A site that combines an exposed strand edge with nonpolar side chains poses two chemical problems: backbone groups need hydrogen-bond partners when they lose water, and greasy surfaces need a cover of matching shape. The target here, a subtilisin inhibitor domain-containing protein, presented both.

Target sequence: MITSEQKEKLRGWFAGRLPDDLFEELTEVTVDREEITVIGRIPAPRLAEDVSATERAAAVEGRIQEFRERTRESRIEVAREAEHKFRRKVSWGVECGTERALFTHVAAPVMTRLRQPERQVLDTLIAGGVARSRSEALAWCVRLVQRHTDDWLSELRGVNGNFEALRAREGALCTKQYDPVVVTVVGVWQGQRVSYERTFANECVKSSYGAGLFAF

Starting minibinder: GRVEEARRLFARLIRLSQQSGPDMDDAFAEAESLLRSLVRILFPDEPDAEPRSTLFLAVKKMKNGKVVSSKIQLSSEAQLEIARRLLKLESQ

A model of the two together, with the target as the first chain:
């Protein structure tokens, strides 16, 4: 088990070792037995206020790619030193605007023994097409346990299924350009069929509603 | 058997839920049919009931009267409920 003191020592070492100009802010240093994950904030692209959400997302992607390529050698040097000192590989990531990206991550083997009922659960998941192997099925189960209730579902429950009461994300900045888009929803809500239609002023406004339900 | 059939239907539903695009009417119809068949197998006492979990099948985006994007939204809770029922049937 890795102690809080050891985690603080790692964060301090990276704060001192990272080049001052690599990140605007070191936001996360996490560690387990296999790897250290380092995430820092980088500047968002400067864009006109009226660019579409599509153009903004592409600009952020390009900024992240440029950062990744430009800093590759510096990151390799730091990672080599960290691997020597802490005996762990380093995985890197960034936060840029509202986006977060990991460049790599390490899958580590985990050994366990399961009784027949537990093995049957994993084999049912394989037969159901959820996974291709017992290992993959187990990983899926862990992710399901870790997974919180979907954000869009939580918001909809908060307004008791009233789609009209769904709100825009706080702090969303959208153009005032009128370029209307219509969304329809047909399906099942708590055992009852629903049908809903709403016109949004533009794509940016649409994507800001429902905690991602309409971001497509 | 019926348990094996339910497994295949669930796998197909999951694969459909990963698709997106403007031409998804056939996928929507198939997903709804799969879900109804799953309900009949997994909830034999309530064969006409909709799943009690929170589930949305189809969300469409339209521009100038034309569908330009669509997706199937299947909640994590619905997936868990279906999986739990499959396990219950298999243990019988």
């Amino acid at each position: 088990m890795i102690t809080s003191e050891q985690k603080e020592k790692l964060r301090g070492w990276f704060a001192g070792r990272l080049p001052d100009d690599l990140f605007e802010e070191l936001t996360e240093v996490t560690v387990d037995r296999e790897e250290i994950t380092v995430i820092g904030r980088i500047p968002a692209p400067r864009l006109a206020e009226d660019v579409s959400a599509t153009e903004r997302a592409a600009a952020v992607e390009g900024r992240i790619q440029e950062f990744r390529e430009r800093t590759r050698e510096s990151r390799i040097e730091v990672a080599r030193e960290a691997e020597h000192k802490f005996r762990r590989k380093v995985s890197w990531g960034v936060e840029c605007g509202t986006e977060r990206a990991l460049f790599t991550h390490v899958a580590a083997p985990v050994m366990t023994r399961l009784r027949q009922p537990e093995r049957q659960v994993l084999d049912t998941l394989i037969a159901g097409g959820v996974a291709r192997s017992r290992s993959e099925a187990l990983a899926w189960c862990v992710r399901l346990v870790q997974r919180h209730t979907d954000d869009w579902l939580s918001e909809l429950r908060g307004v008791n299924g009233n789609f009209e009461a769904l709100r825009a994300r706080e702090g969303a900045l959208c153009t005032k350009q009128y370029d209307p888009v219509v969304v329809t929803v047909v399906g099942v809500w708590q055992g009852q069929r629903v049908s809903y239609e709403r016109t949004f002023a533009n794509e940016c406004v649409k994507s800001s509603y429902g905690a991602g339900l309409f971001a497509f | 058997g019926r348990v094996e059939e339910a497994r295949r239907l669930f796998a197909r539903l999951i694969r459909l839920s990963q698709q997106s695009g403007p031409d998804m009417d056939d996928a929507f119809a198939e997903a709804e049919s799969l879900l109804r068949s799953l309900v009949r197998i997994l909830f034999p006492d309530e064969p006409d009931a909709e799943p009690r979990s929170t589930l949305f099948l189809a969300v469409k985006k339209m521009k100038n009267g034309k569908v330009v994007s669509s997706k199937i939204q299947l909640s994590s809770e619905a997936q868990l409920e279906i999986a739990r029922r499959l396990l219950k049937l298999e243990s019988q």

All structures and outcomes were computed, and none was confirmed by experiment. Below, residues numbered up to 92 belong to the binder, and higher numbers to the target. Each mutant was made from the best design so far and compared with it, and only improvements were kept.

The first mutant changed Leu80 to Ile in the binder's third helix, where leucine had rested against the target's Leu144. Predicted binding stayed about the same. Isoleucine found no steady partner, which suggests that the leucine contact mattered little in this pose.

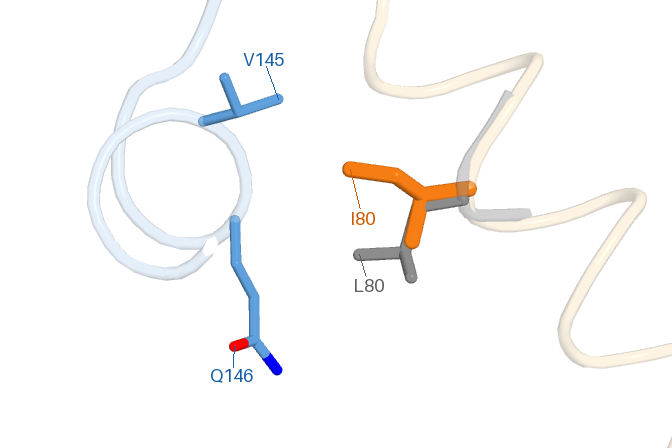
Leu80 to Ile near target Val145 and Gln146, with the old binder overlaid on the new pose, the old side chain gray, the new one orange and target residues blue. The close-ups each come from a single predicted structure, whose polar contacts are dashed; the discussion ignores those that don't recur across predictions.

Lys60 to Ile was paired with Lys63 to Arg. Lys60, in the first strand, had hydrogen-bonded backbone to backbone with target Thr184, while the loop residue Lys63 had touched Asp179, Pro180 and Val181. The pair was predicted to leave binding essentially unchanged. Ile60 kept the backbone bond, and Arg63 formed salt bridges with Asp179 and Glu203, perhaps offsetting its lost contacts.

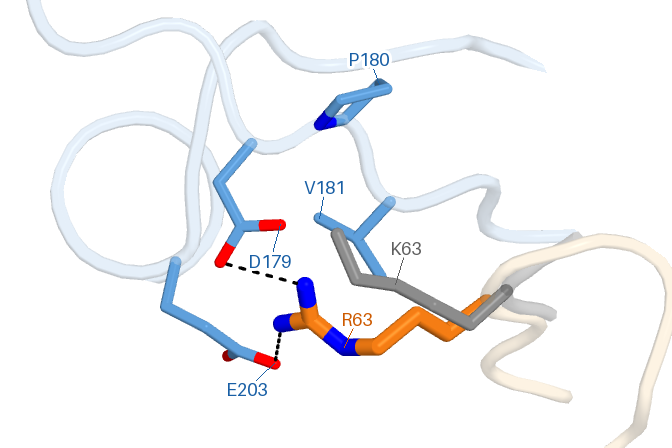
Lys63 to Arg, with target Asp179, Pro180, Val181 and Glu203.

Ala58 to Met and Lys60 to Leu altered strand residues whose backbones had paired with target Val186 and Thr184. Little changed in predicted binding. Both bonds survived, as main-chain bonds often do, and Leu60 added packing against Thr184 to no evident benefit.

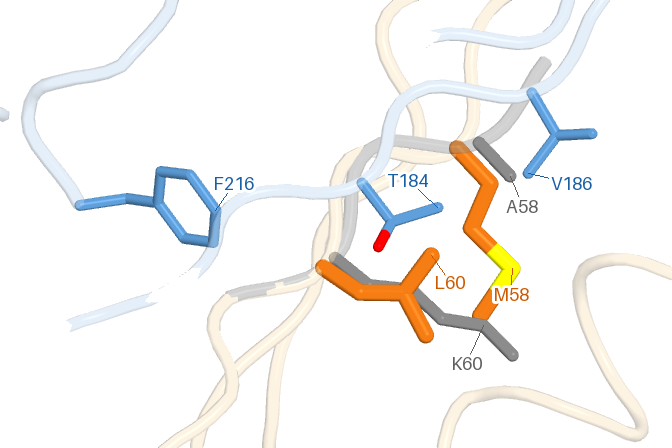
Ala58 to Met and Lys60 to Leu, overlaid beside target Thr184, Val186 and Phe216.

Arg7 to Leu came with Leu57 to Gly. Arg7, in the first helix, had lain against Ala127 and Gly128, while Leu57, in the first strand, had only grazed Val186 and Gly187. Modelled binding held level. Leu7 met Val121 and Thr124 instead, and position 57 probably had little contact to lose in this pose.

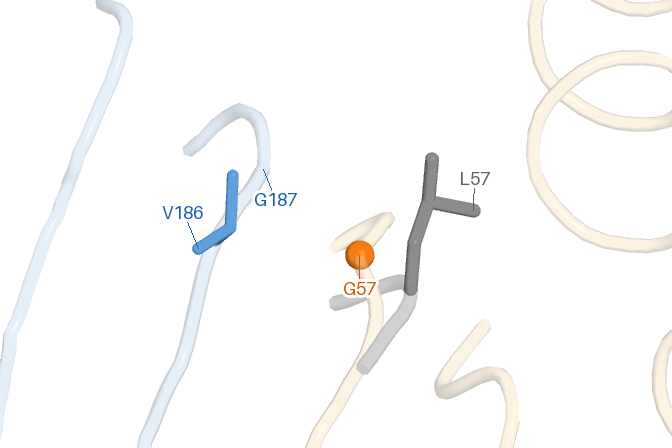
Leu57 to Gly, with target Val186 and Gly187.

Met62 to Tyr replaced a loop residue that had made only a backbone bond with target Val182. This substitution was predicted to improve binding and was carried forward. Tyrosine kept the bond and also lay against Val182 and Thr184, so in this pose its broad ring probably helped by covering the strand's surface.

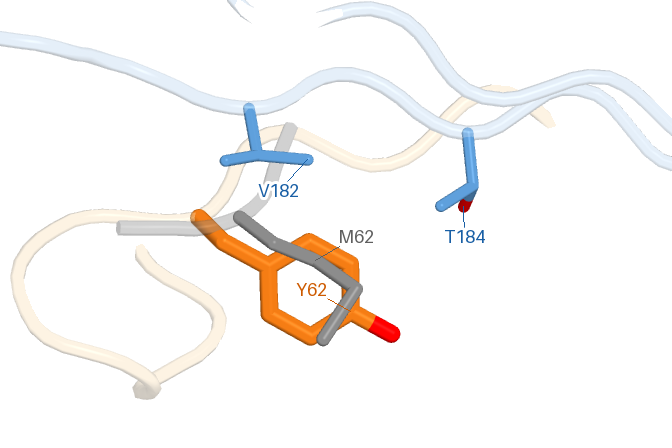
Met62 to Tyr, overlaid beside target Val182 and Thr184.

The next mutant changed Leu57 to Tyr. In the best design so far, this leucine now nestled among Phe163, Val185 and Leu213. The change was predicted to impair binding. Tyrosine touched Trp152 and Val185 but gave up the other two partners, and Ser75 lost its contact with Trp152. The larger, more polar ring apparently fitted this nonpolar patch less well.

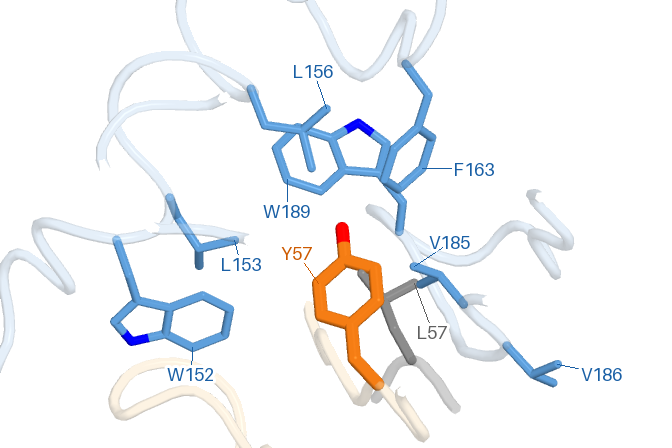
Leu57 to Tyr, with target residues including Trp152, Phe163 and Val185.

Lys71 to Arg and Gln73 to Arg lay in the second strand. Lys71 had touched Phe216 and bonded to the backbone of Leu213, and Gln73 had rested on Trp152 and Leu213. No appreciable difference in binding was predicted. Arg71 lost the hydrogen bond, while Arg73 gained bonds to the backbones of Gly212 and Leu213, plausibly an even exchange.

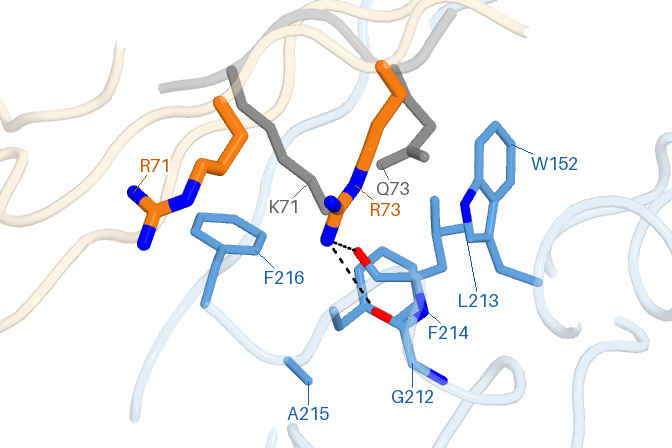
Lys71 to Arg and Gln73 to Arg, with target Trp152 and Gly212 through Phe216.

Lys60 to His changed the residue whose backbone paired with Thr184. Binding was predicted to be impaired. The backbone bond remained, and Phe28 even gained contact with Val186, so the contacts do not explain this result.

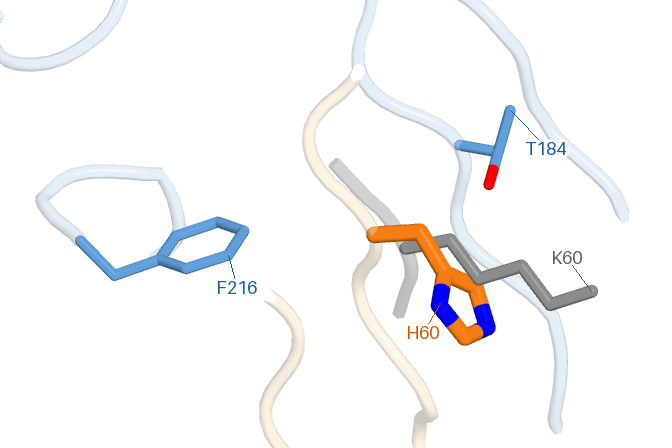
Lys60 to His, with target Thr184 and Phe216.

Leu57 to Thr was combined with Tyr62 to Phe. Leucine had contacted Phe163, Val185 and Leu213, and tyrosine had covered Val182 and Thr184. Together the substitutions were predicted to impair binding. Phe62 preserved the tyrosine's contacts, whereas Thr57 only brushed Val186 and Gly187. Lost nonpolar packing at 57 seems the likelier cause, although neither change was tried alone.

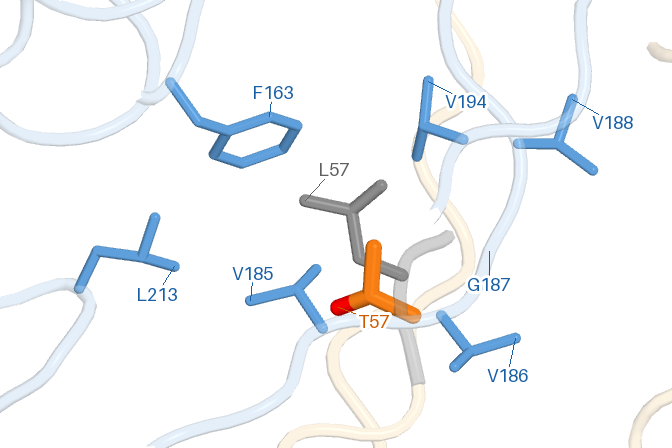
Leu57 to Thr, with target residues including Phe163, Val185, Val186 and Leu213.

Tyr62 to Asp came with Ser69 to Gly. Tyr62 had lain over Val182 and Thr184, and Ser69, in the second strand, against Phe216. This pair was predicted to improve binding, and both substitutions were kept. Asp62 scarcely reached Pro180, and Gly69 scarcely reached Phe216, but the pose shifted. Ser53 gained backbone bonds with Gln190 and Gly191, and Thr54 bonded to the backbone of Gln190. Leu57 left Phe163 and Val185 and now paired with Val186, while Phe56 lay against Phe163. The gain probably came from this new strand alignment, and cannot be assigned to either substitution.

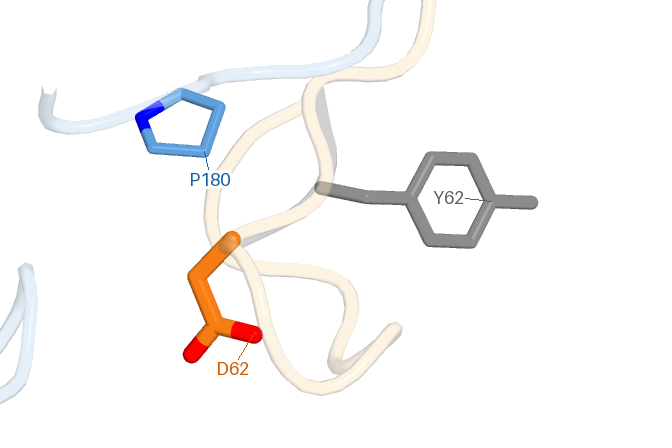
Tyr62 to Asp, overlaid beside target Pro180.

Ser70 to Tyr and Lys71 to Ile changed second-strand neighbours, the first barely reaching Phe216 and the second resting on it. The prediction was for impaired binding. Both new residues made much the same contacts as the old, but the Glu32 salt bridge to Arg193 and the Ser53 bond to Gly191 disappeared. The harm may therefore have been indirect.

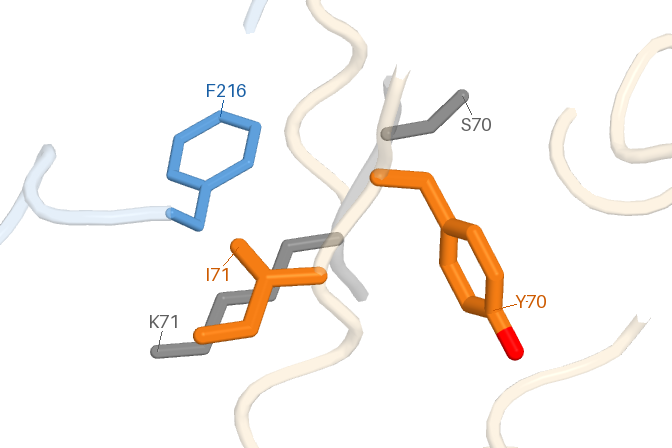
Ser70 to Tyr and Lys71 to Ile, with target Phe216.

Thr54 to Ser was joined by Leu57 to Tyr. The loop residue Thr54 had touched Trp189 and bonded to Gln190, and Leu57 had made only its backbone bond to Val186. Predicted binding hardly moved. Ser54 lost the threonine's contacts and Ser53 its backbone bonds, while Tyr57 kept its bond and added packing on Val186. Tyrosine was presumably tolerated this time because position 57 no longer faced the Phe163 patch.

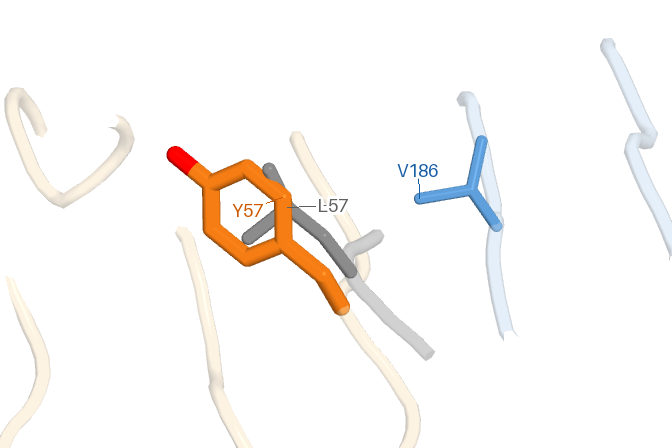
Leu57 to Tyr, with target Val186.

Gln73 to Tyr replaced a side chain that by now touched only Trp152. Predicted to improve binding, this mutant became the best design so far. Tyrosine packed against both Trp152 and Leu213 and hydrogen-bonded to the Leu213 backbone. It likely suited the spot by offering a ring to the nonpolar side chains and a hydroxyl to the main chain.

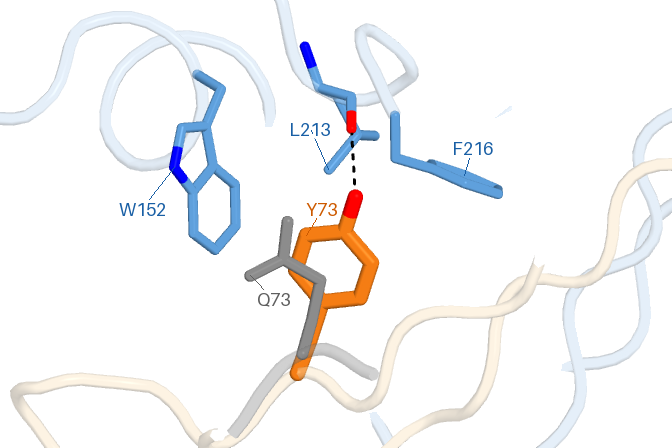
Gln73 to Tyr, with target Trp152, Leu213 and Phe216.

Glu90 to Ser shortened a third-helix residue that had just skimmed Thr124. The predicted effect on binding was negligible. Serine made no lasting contact, consistent with a position at the rim of the interface.

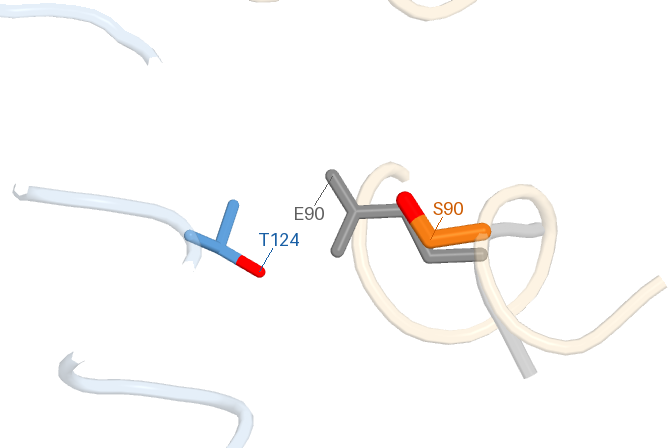
Glu90 to Ser, with target Thr124.

Leu57 to Lys and Lys61 to Ile altered strand residues that had paired with the backbones of Val186 and Val182. Computed binding was much as before. Both bonds persisted, and the side chains probably mattered little because these positions met the target through the main chain.

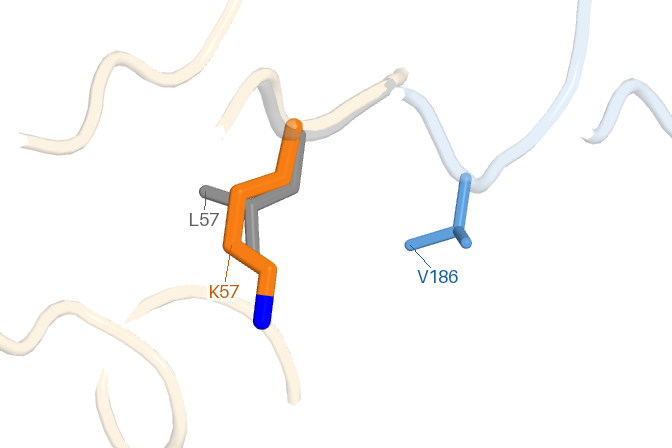
Leu57 to Lys, with target Val186.

Leu80 to Ile and Ala83 to Leu changed third-helix residues that had no steady target contact. They were predicted to improve binding and were retained. Ile80 met Leu144 and Leu83 reached Leu125, while Ile14 gained contact with Trp140 and Leu86 with Thr124. Fuller nonpolar packing between the helices is the likely reason. Ile80 alone had been neutral, but in an earlier pose, so Leu83 cannot take sole credit.

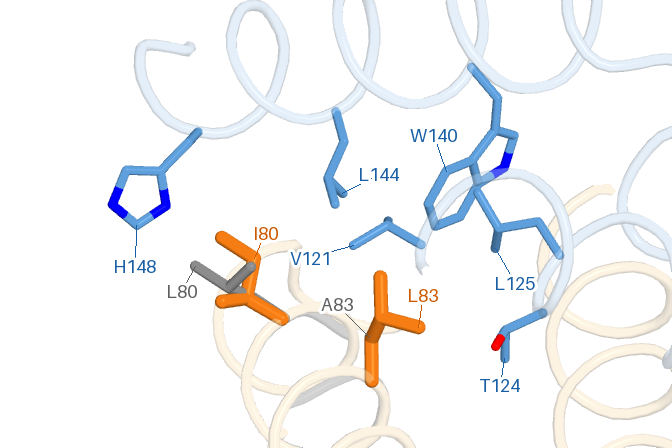
Leu80 to Ile and Ala83 to Leu, with target residues including Thr124, Leu125, Trp140 and Leu144.

That mutant was the best overall, and was predicted to bind far better than the start, with a confidently modelled interface. It differed from the start by Met62 to Asp, Ser69 to Gly, Gln73 to Tyr, Leu80 to Ile and Ala83 to Leu.

Final minibinder: GRVEEARRLFARLIRLSQQSGPDMDDAFAEAESLLRSLVRILFPDEPDAEPRSTLFLAVKKDKNGKVVGSKIYLSSEAQIEILRRLLKLESQ

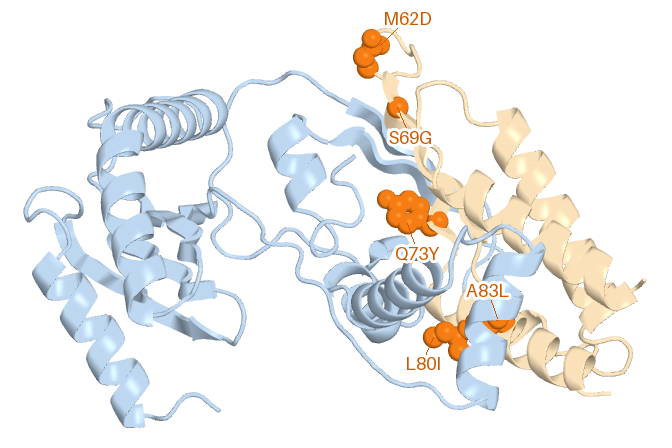
The final complex, with the target pale blue, the binder pale orange and side chains that differ from the start as orange spheres.

For this target, the predictions favored a binder that paired its backbone along the exposed edge from Val182 to Gly191, using positions 53, 55, 57, 59 and 61. Side chains at 57 and 61 could vary in this alignment, which arrived with Asp62 and Gly69 together. Aromatic residues covered the adjoining nonpolar surface, with Phe56 against Leu156, Phe163 and Val185, and Tyr73 against Trp152 and Leu213. Branched aliphatic residues at 14, 80, 83, 86 and 87 covered the target's helices, while Glu32, Lys60 and Glu77 supplied opposite charges for Arg193, Glu203 and Arg157.

The predictions disfavored tyrosine, and probably threonine, in place of a leucine facing the Phe163 patch. They also went against histidine at 60 in the earlier alignment and against Tyr70 combined with Ile71. What a strand position preferred appeared to depend on which part of the target it faced, so side-chain choices are worth revisiting whenever the modelled pose moves.